# Exploring mutations in a minibinder

The target was a polyketide cyclase/dehydrase/lipid transport protein from Pseudomonadota.

Target sequence: MSAWSKSYSHDIEAESSVVWSVLIDTATWKDWNAGVKSIQIEGDFIAGTHFAMELPDGDIIHSKLVSVVAQQRFTDESKLGETIIQVEHRIEPIAENKTRVIYAIDVRGPESQVIGEAVSEDFPSVMENLGKYIAHKRN

Starting binder: GIFAILQLVATDGDLSEVTDDSPEVIGFLQRLATYLKRAAANTSSPRTRARLQRLAAKLRDAVARLQ

Predicted structure:
Amino acid sequence: MSAWSKSYSHDIEAESSVVWSVLIDTATWKDWNAGVKSIQIEGDFIAGTHFAMELPDGDIIHSKLVSVVAQQRFTDESKLGETIIQVEHRIEPIAENKTRVIYAIDVRGPESQVIGEAVSEDFPSVMENLGKYIAHKRN
Amino acid sequence: GIFAILQLVATDGDLSEVTDDSPEVIGFLQRLATYLKRAAANTSSPRTRARLQRLAAKLRDAVARLQ
Repeated sequence: MSAWSKSYSHDIEAESSVVWSVLIDTATWKDWNAGVKSIQIEGDFIAGTHFAMELPDGDIIHSKLVSVVAQQRFTDESKLGETIIQVEHRIEPIAENKTRVIYAIDVRGPESQVIGEAVSEDFPSVMENLGKYIAHKRN
Repeated sequence: GIFAILQLVATDGDLSEVTDDSPEVIGFLQRLATYLKRAAANTSSPRTRARLQRLAAKLRDAVARLQ
């Protein structure tokens, strides 16, 4: 089985509880994540909950939360044929008003490198825009 | 759109079937082709290099056809 993984990090000038509250608030995703035109989550933000994300081009991605550890991390999973894509979103407090956000992608199955690179291409800009969103929300 | 292209890639589908010529799709194909050429240049595996080069070429040909 082919496998590929990569991690990206970005530091945000905010308390970790504030960063977490935005990360799990799917209603905000369209406001800071350019890859999300709309999202419908089918329950609470807990392991086992499904959601559907509409991309700007109209494609719909169906995903499932496979792990949620409150105030620390969550992981979602999507499938493309037999290829499985998991993205962990983790936060680490590194100072009183500074939080490190880590997006860790793991792709397994056919064409894992190609798919992983394509899916994660915008992760740096997504995390940068998360930081900008939080900064503007706080003035 | 882009997710459909990734599904074609994941299933070794025929990229000549891509007809969406929107700026978003063309831009995505161009960036992916460029990235795969760089990945091919950086791998020490001849088999992996050939596979990445072949896929990059298919993406480039799709861009040329759609423009």

All structures and mutation effects here were predicted by computation, not measured.

## 1. L6→Y + R31→K + R51→M

The first mutant changed one residue in each of the binder's three helices. Their original contacts were unknown, because the starting binder could not be placed reliably. Against that starting point, the trio likely lost on binding and was dropped. Its placement was also uncertain, so no contacts explained the loss.

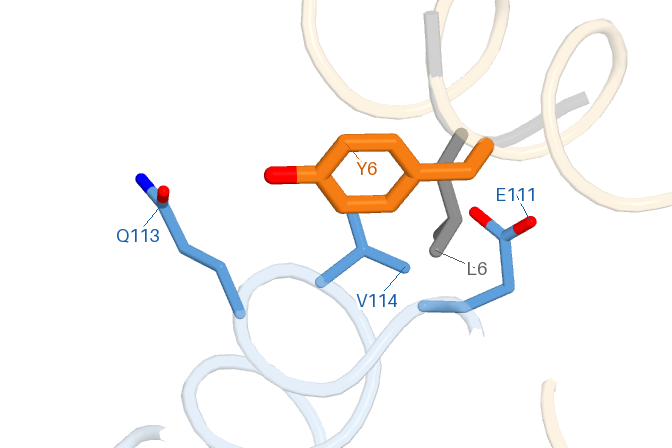
L6→Y near target E111, Q113 and V114, with the old binder overlaid on the new pose (old side chain gray, new orange, target residues blue). The close-ups each come from a single predicted structure, whose polar contacts are dashed; only those that persist from model to model count as bonds in the text.

## 2. G1→H

Histidine replaced the binder's N-terminal glycine, which had no defined partner. The predicted outcome for engagement of the target was essentially no change. H1 hydrogen-bonded to the target's D57 backbone and to D59, on which it also rested. These contacts apparently added little, and the starting binder remained the working design.

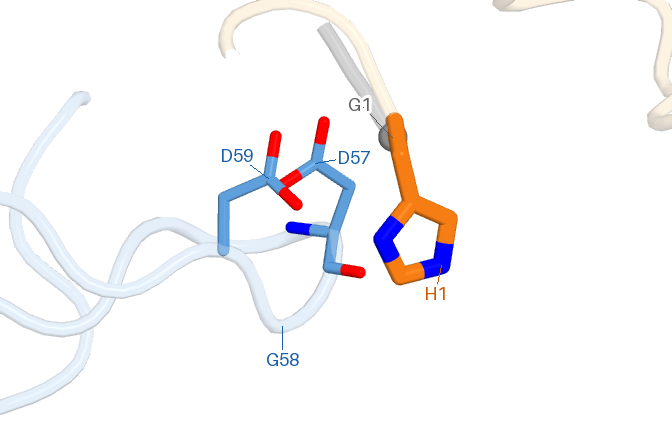
G1→H beside target D57, G58 and D59.

## 3. F3→W

In helix 1, binder F3, also without defined contacts, became tryptophan. Once this mutation was made, the modelled interaction was greatly strengthened, and the mutant became the working design. W3 lay against target D59, I61, S78, L80 and I85, and its backbone hydrogen-bonded to D59. The larger indole ring probably filled this partly hydrophobic patch of strands better than phenylalanine, anchoring the binder.

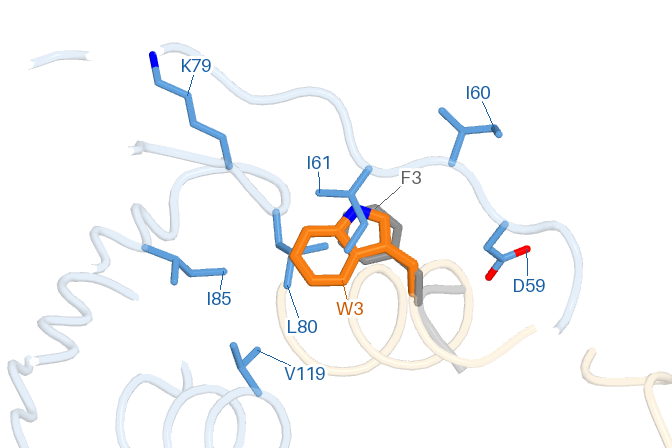
F3→W among target D59, I60, I61, K79, L80, I85 and V119.

## 4. A4→H

The next binder residue, A4, hydrogen-bonded through its backbone to target D59. A4→H versus the working design: much weaker predicted binding, so alanine stayed. H4 kept that bond, and binder Y35 gained contact with target Q113 and V114. However, binder I2 lost its backbone bonds to target D57 and D59, and binder L6 left target A118. The added bulk may have unseated the start of helix 1.

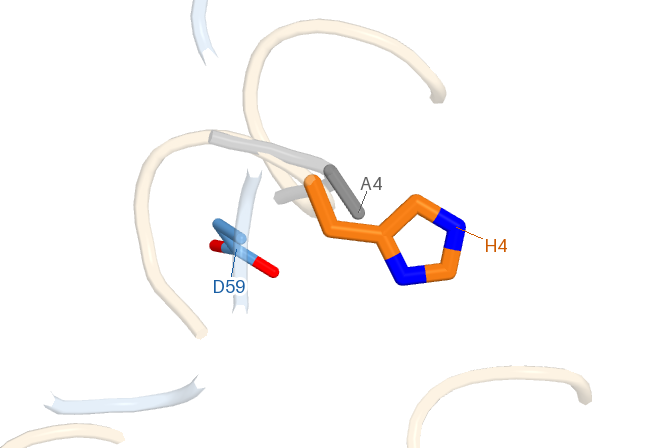
A4→H next to target D59.

## 5. V9→N + R31→H + Y35→V

Binder V9 in helix 1 touched target E111. In helix 2, R31 formed a salt bridge with target E121, while Y35 hydrogen-bonded to target Q113 and leaned on E117. Against the working design, this combination likely lost heavily on binding and was discarded. No reliable placement remained. Removing a positive charge and a broad aromatic face could both have hurt, but the three effects were inseparable.

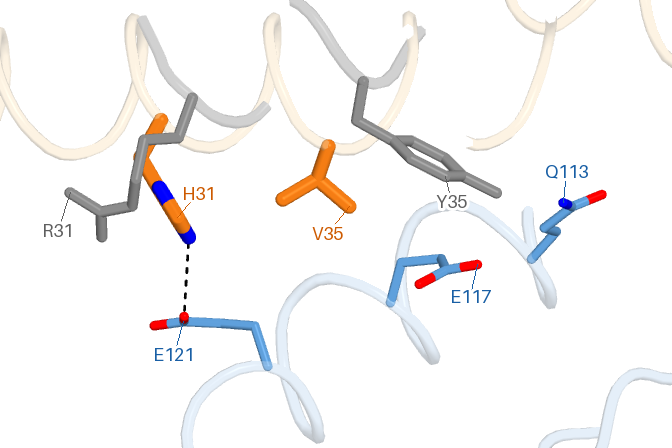
R31→H + Y35→V with target Q113, E117 and E121.

## 6. V9→W

Here binder V9, resting on target E111, was changed alone. The expected outcome for target engagement was a large loss, and valine was retained. The mutant could not be positioned with confidence, suggesting that this site lacked room for tryptophan.

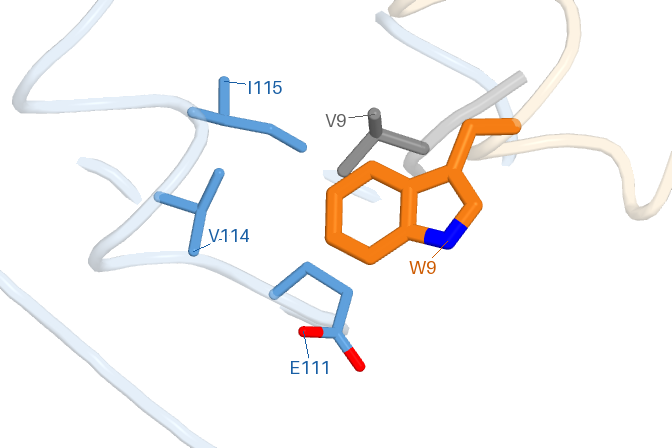
V9→W near target E111, V114 and I115.

## 7. V9→H

Histidine, smaller and more polar than tryptophan, next replaced the same valine beside target E111. With it in place, the predicted interaction was severely undermined, and valine again stayed. The binding geometry became uncertain here too, hinting that the site suited a compact, nonpolar side chain.

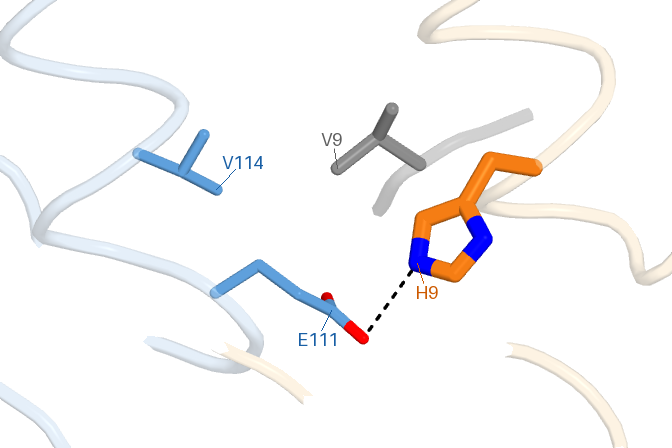
V9→H near target E111 and V114.

## 8. L6→Q + L36→Y + R51→H

Binder L6 in helix 1 contacted target L80 and A118, L36 in helix 2 touched target V114, and R51 in helix 3 formed a salt bridge with target E111. This mutant versus the working design: far weaker computed binding, so it was set aside.

The binder shifted. Q6 hydrogen-bonded to target T83 and the backbones of L80 and E82, and Y36 to target E111. Meanwhile H51 had no stable partner, binder I2 lost its backbone bonds, and binder Q7 left target L80. The new polar contacts apparently could not repay those losses.

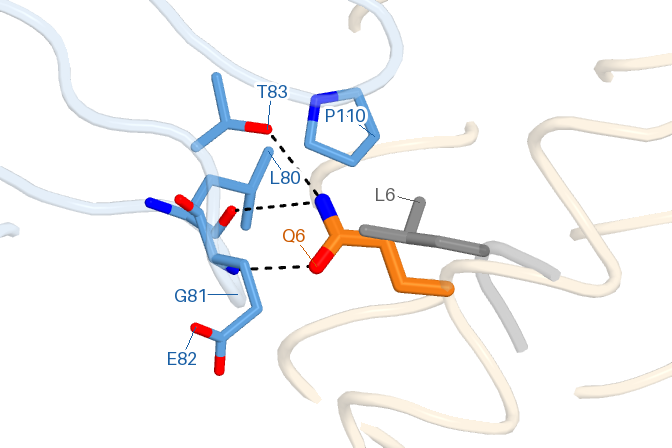
L6→Q with target L80, G81, E82, T83 and P110, the old binder overlaid on the new pose.

## 9. I2→R + V9→Y + E24→L

In helix 1, the backbone of binder I2 bonded to target D57 and D59, and V9 met target E111. Binder E24 in helix 2 had no lasting contact. Against the working design, the three likely lost badly on binding and were not kept.

In a shifted pose, R2 retained the backbone bonds, Y9 hydrogen-bonded to target E111 and touched V114, and L24 grazed target P56. Binder R31 and L55 lost packing against target E121 and V114, respectively. Given the earlier mutants, tyrosine at position 9 was a plausible culprit.

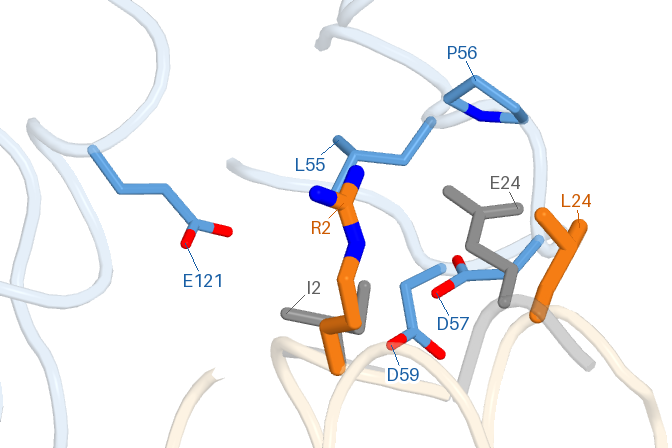
I2→R + E24→L with target L55, P56, D57, D59 and E121.

## 10. I2→R

Binder I2, which held target D57 and D59 only through its backbone, was now mutated alone. The predicted outcome for engagement was a large improvement, and R2 joined W3 in the working design.

Arginine kept those bonds, touched target L55, hydrogen-bonded to the target's A118 backbone and formed a salt bridge with its E121. Binder Y35 switched its hydrogen bond from target Q113 to E121 and gained packing on V114 and A118, although binder L55 left target V114. A long, positive side chain probably suited these acidic surroundings, a benefit masked by its companions in the previous mutant.

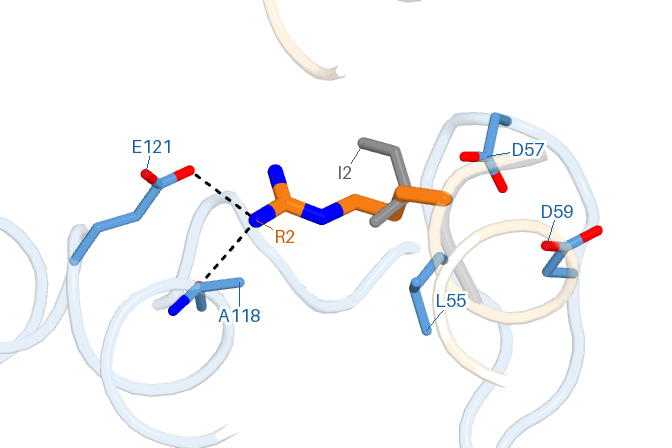
I2→R among target L55, D57, D59, A118 and E121.

## 11. A10→T + R31→H + L55→E

Binder A10 in helix 1 touched target L80, R31 in helix 2 paired with target E121, and L55 in helix 3 rested on target E111. Once all three were changed, the modelled interaction was sharply undermined, and the mutant was rejected.

T10 still touched target L80, but H31 only brushed target V114 and E55 had no stable contact. Binder R2, L6 and V9 also lost contacts. The missing salt bridge and repulsion between binder E55 and target E111 may both have contributed.

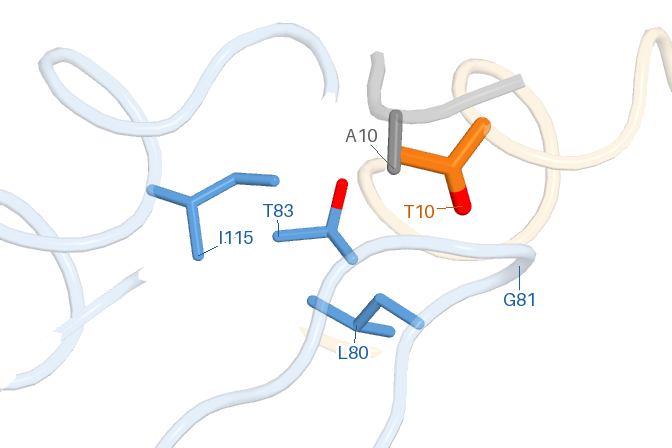
A10→T near target L80, G81, T83 and I115.

## 12. L6→F

Binder L6 sat against target L80 and A118. L6→F versus the working design: much weaker expected binding, so leucine stayed. The mutant had no dependable pose. A rigid ring perhaps fitted poorly between the target's strand and helix, despite being hydrophobic.

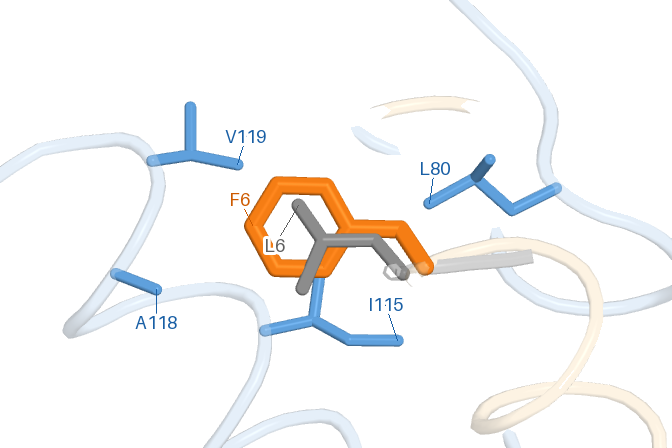
L6→F among target L80, I115, A118 and V119.

## 13. L36→A + T48→E + L52→S

Binder L36 in helix 2 contacted target V114. In helix 3, T48 had no regular partner and L52 grazed target E111. Against the working design, this set likely won on binding, and all three were carried forward.

E48 hydrogen-bonded to the backbone of target S2, and S52 to target E111. A36 only skimmed target V114, which lost binder L32 but gained binder V9. Binder R38 settled against target E117, and binder N42 hydrogen-bonded to target Q113. Trimming two leucines may have let the helices seat better, though no single mutation could be credited.

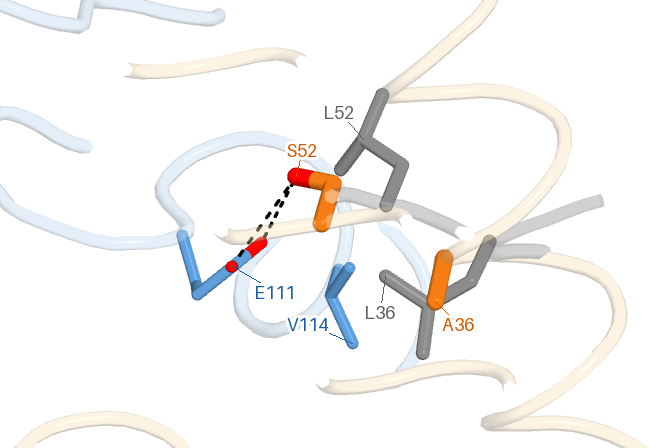
L36→A + L52→S beside target E111 and V114.

## 14. V25→T + N42→E + E48→R

In helix 2, binder V25 lacked a steady partner and N42 bonded to target Q113, while E48 in helix 3 held target S2. The computed outcome for engagement was no appreciable change, so the working design stood. T25 remained unengaged, E42 kept the bond to target Q113, and R48 still touched target S2. Binder S52 lost its bond to target E111 and binder V9 left target V114, suggesting that neither contact was essential.

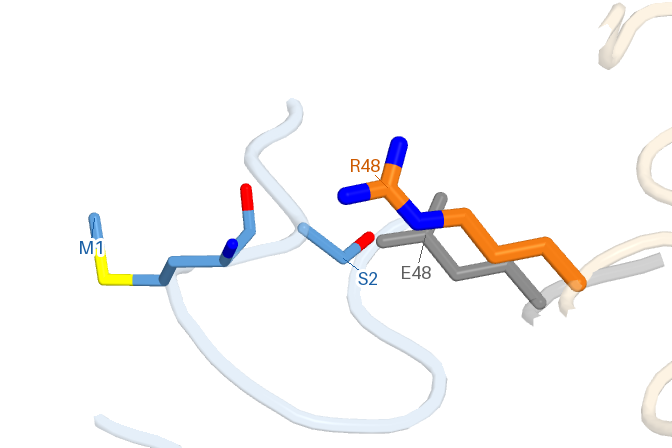
E48→R near target M1 and S2.

## 15. E48→K

This mutation reversed only the charge of binder E48, which bonded to the backbone of target S2. With lysine in place, the predicted interaction was roughly preserved, and glutamate was retained. K48 also touched and hydrogen-bonded to target S2, so charge seemed to matter little here.

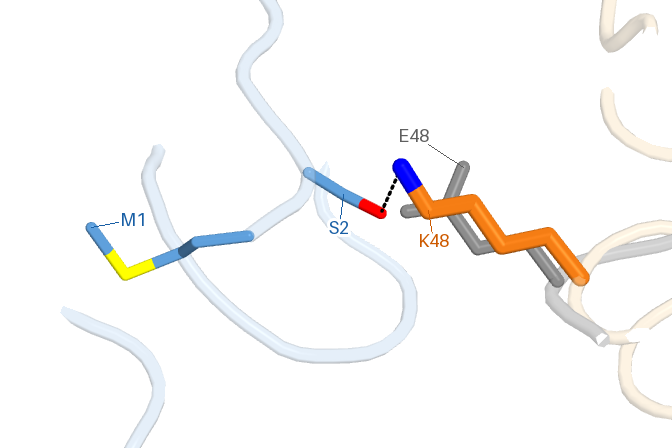
E48→K near target M1 and S2.

## 16. Y35→F

Binder Y35 in helix 2 lay across target V114, E117 and A118 and hydrogen-bonded to E121. Y35→F versus the working design: about equivalent in predicted binding, so tyrosine stayed. F35 lost the hydrogen bond but kept the packing, while binder V9 left target V114. The ring therefore appeared more important than its hydroxyl.

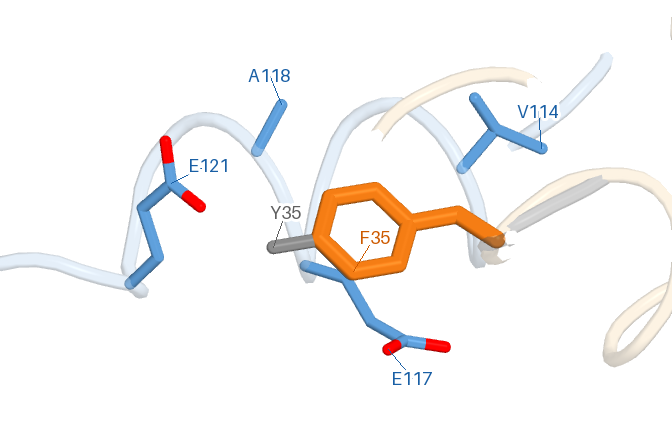
Y35→F against target V114, E117, A118 and E121.

## What the predictions favored

The best design carried I2→R + F3→W + L36→A + T48→E + L52→S. It had a confidently modelled interface and was predicted to bind far better than the start.

Final binder: GRWAILQLVATDGDLSEVTDDSPEVIGFLQRLATYAKRAAANTSSPRERARSQRLAAKLRDAVARLQ

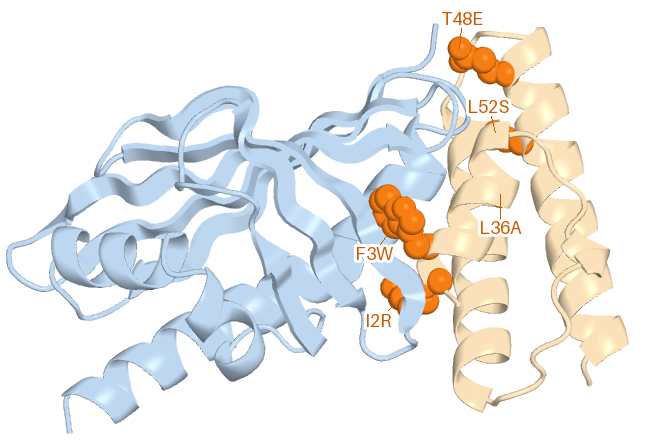
The final complex, with the target pale blue, the binder pale orange and side chains differing from the start as orange spheres.

Above all, the predictions favored tryptophan at binder position 3, against target I61, L80 and I85, and arginine at position 2, paired with target E121. The backbone of binder residues 1–4 gripped target D59. Nearby, modest nonpolar side chains at binder A4, L6 and V9 were preferred, and rings at those positions were changes to avoid.

Along the target's helix, tyrosine or phenylalanine served at binder position 35, while binder R31, R38 and R51 paired with target E121, E117 and E111, respectively. Mutants replacing R31 or R51 fared worse, though always alongside other changes. Small residues at binder positions 36 and 52 were favored as a group with E48, whose charge appeared unimportant.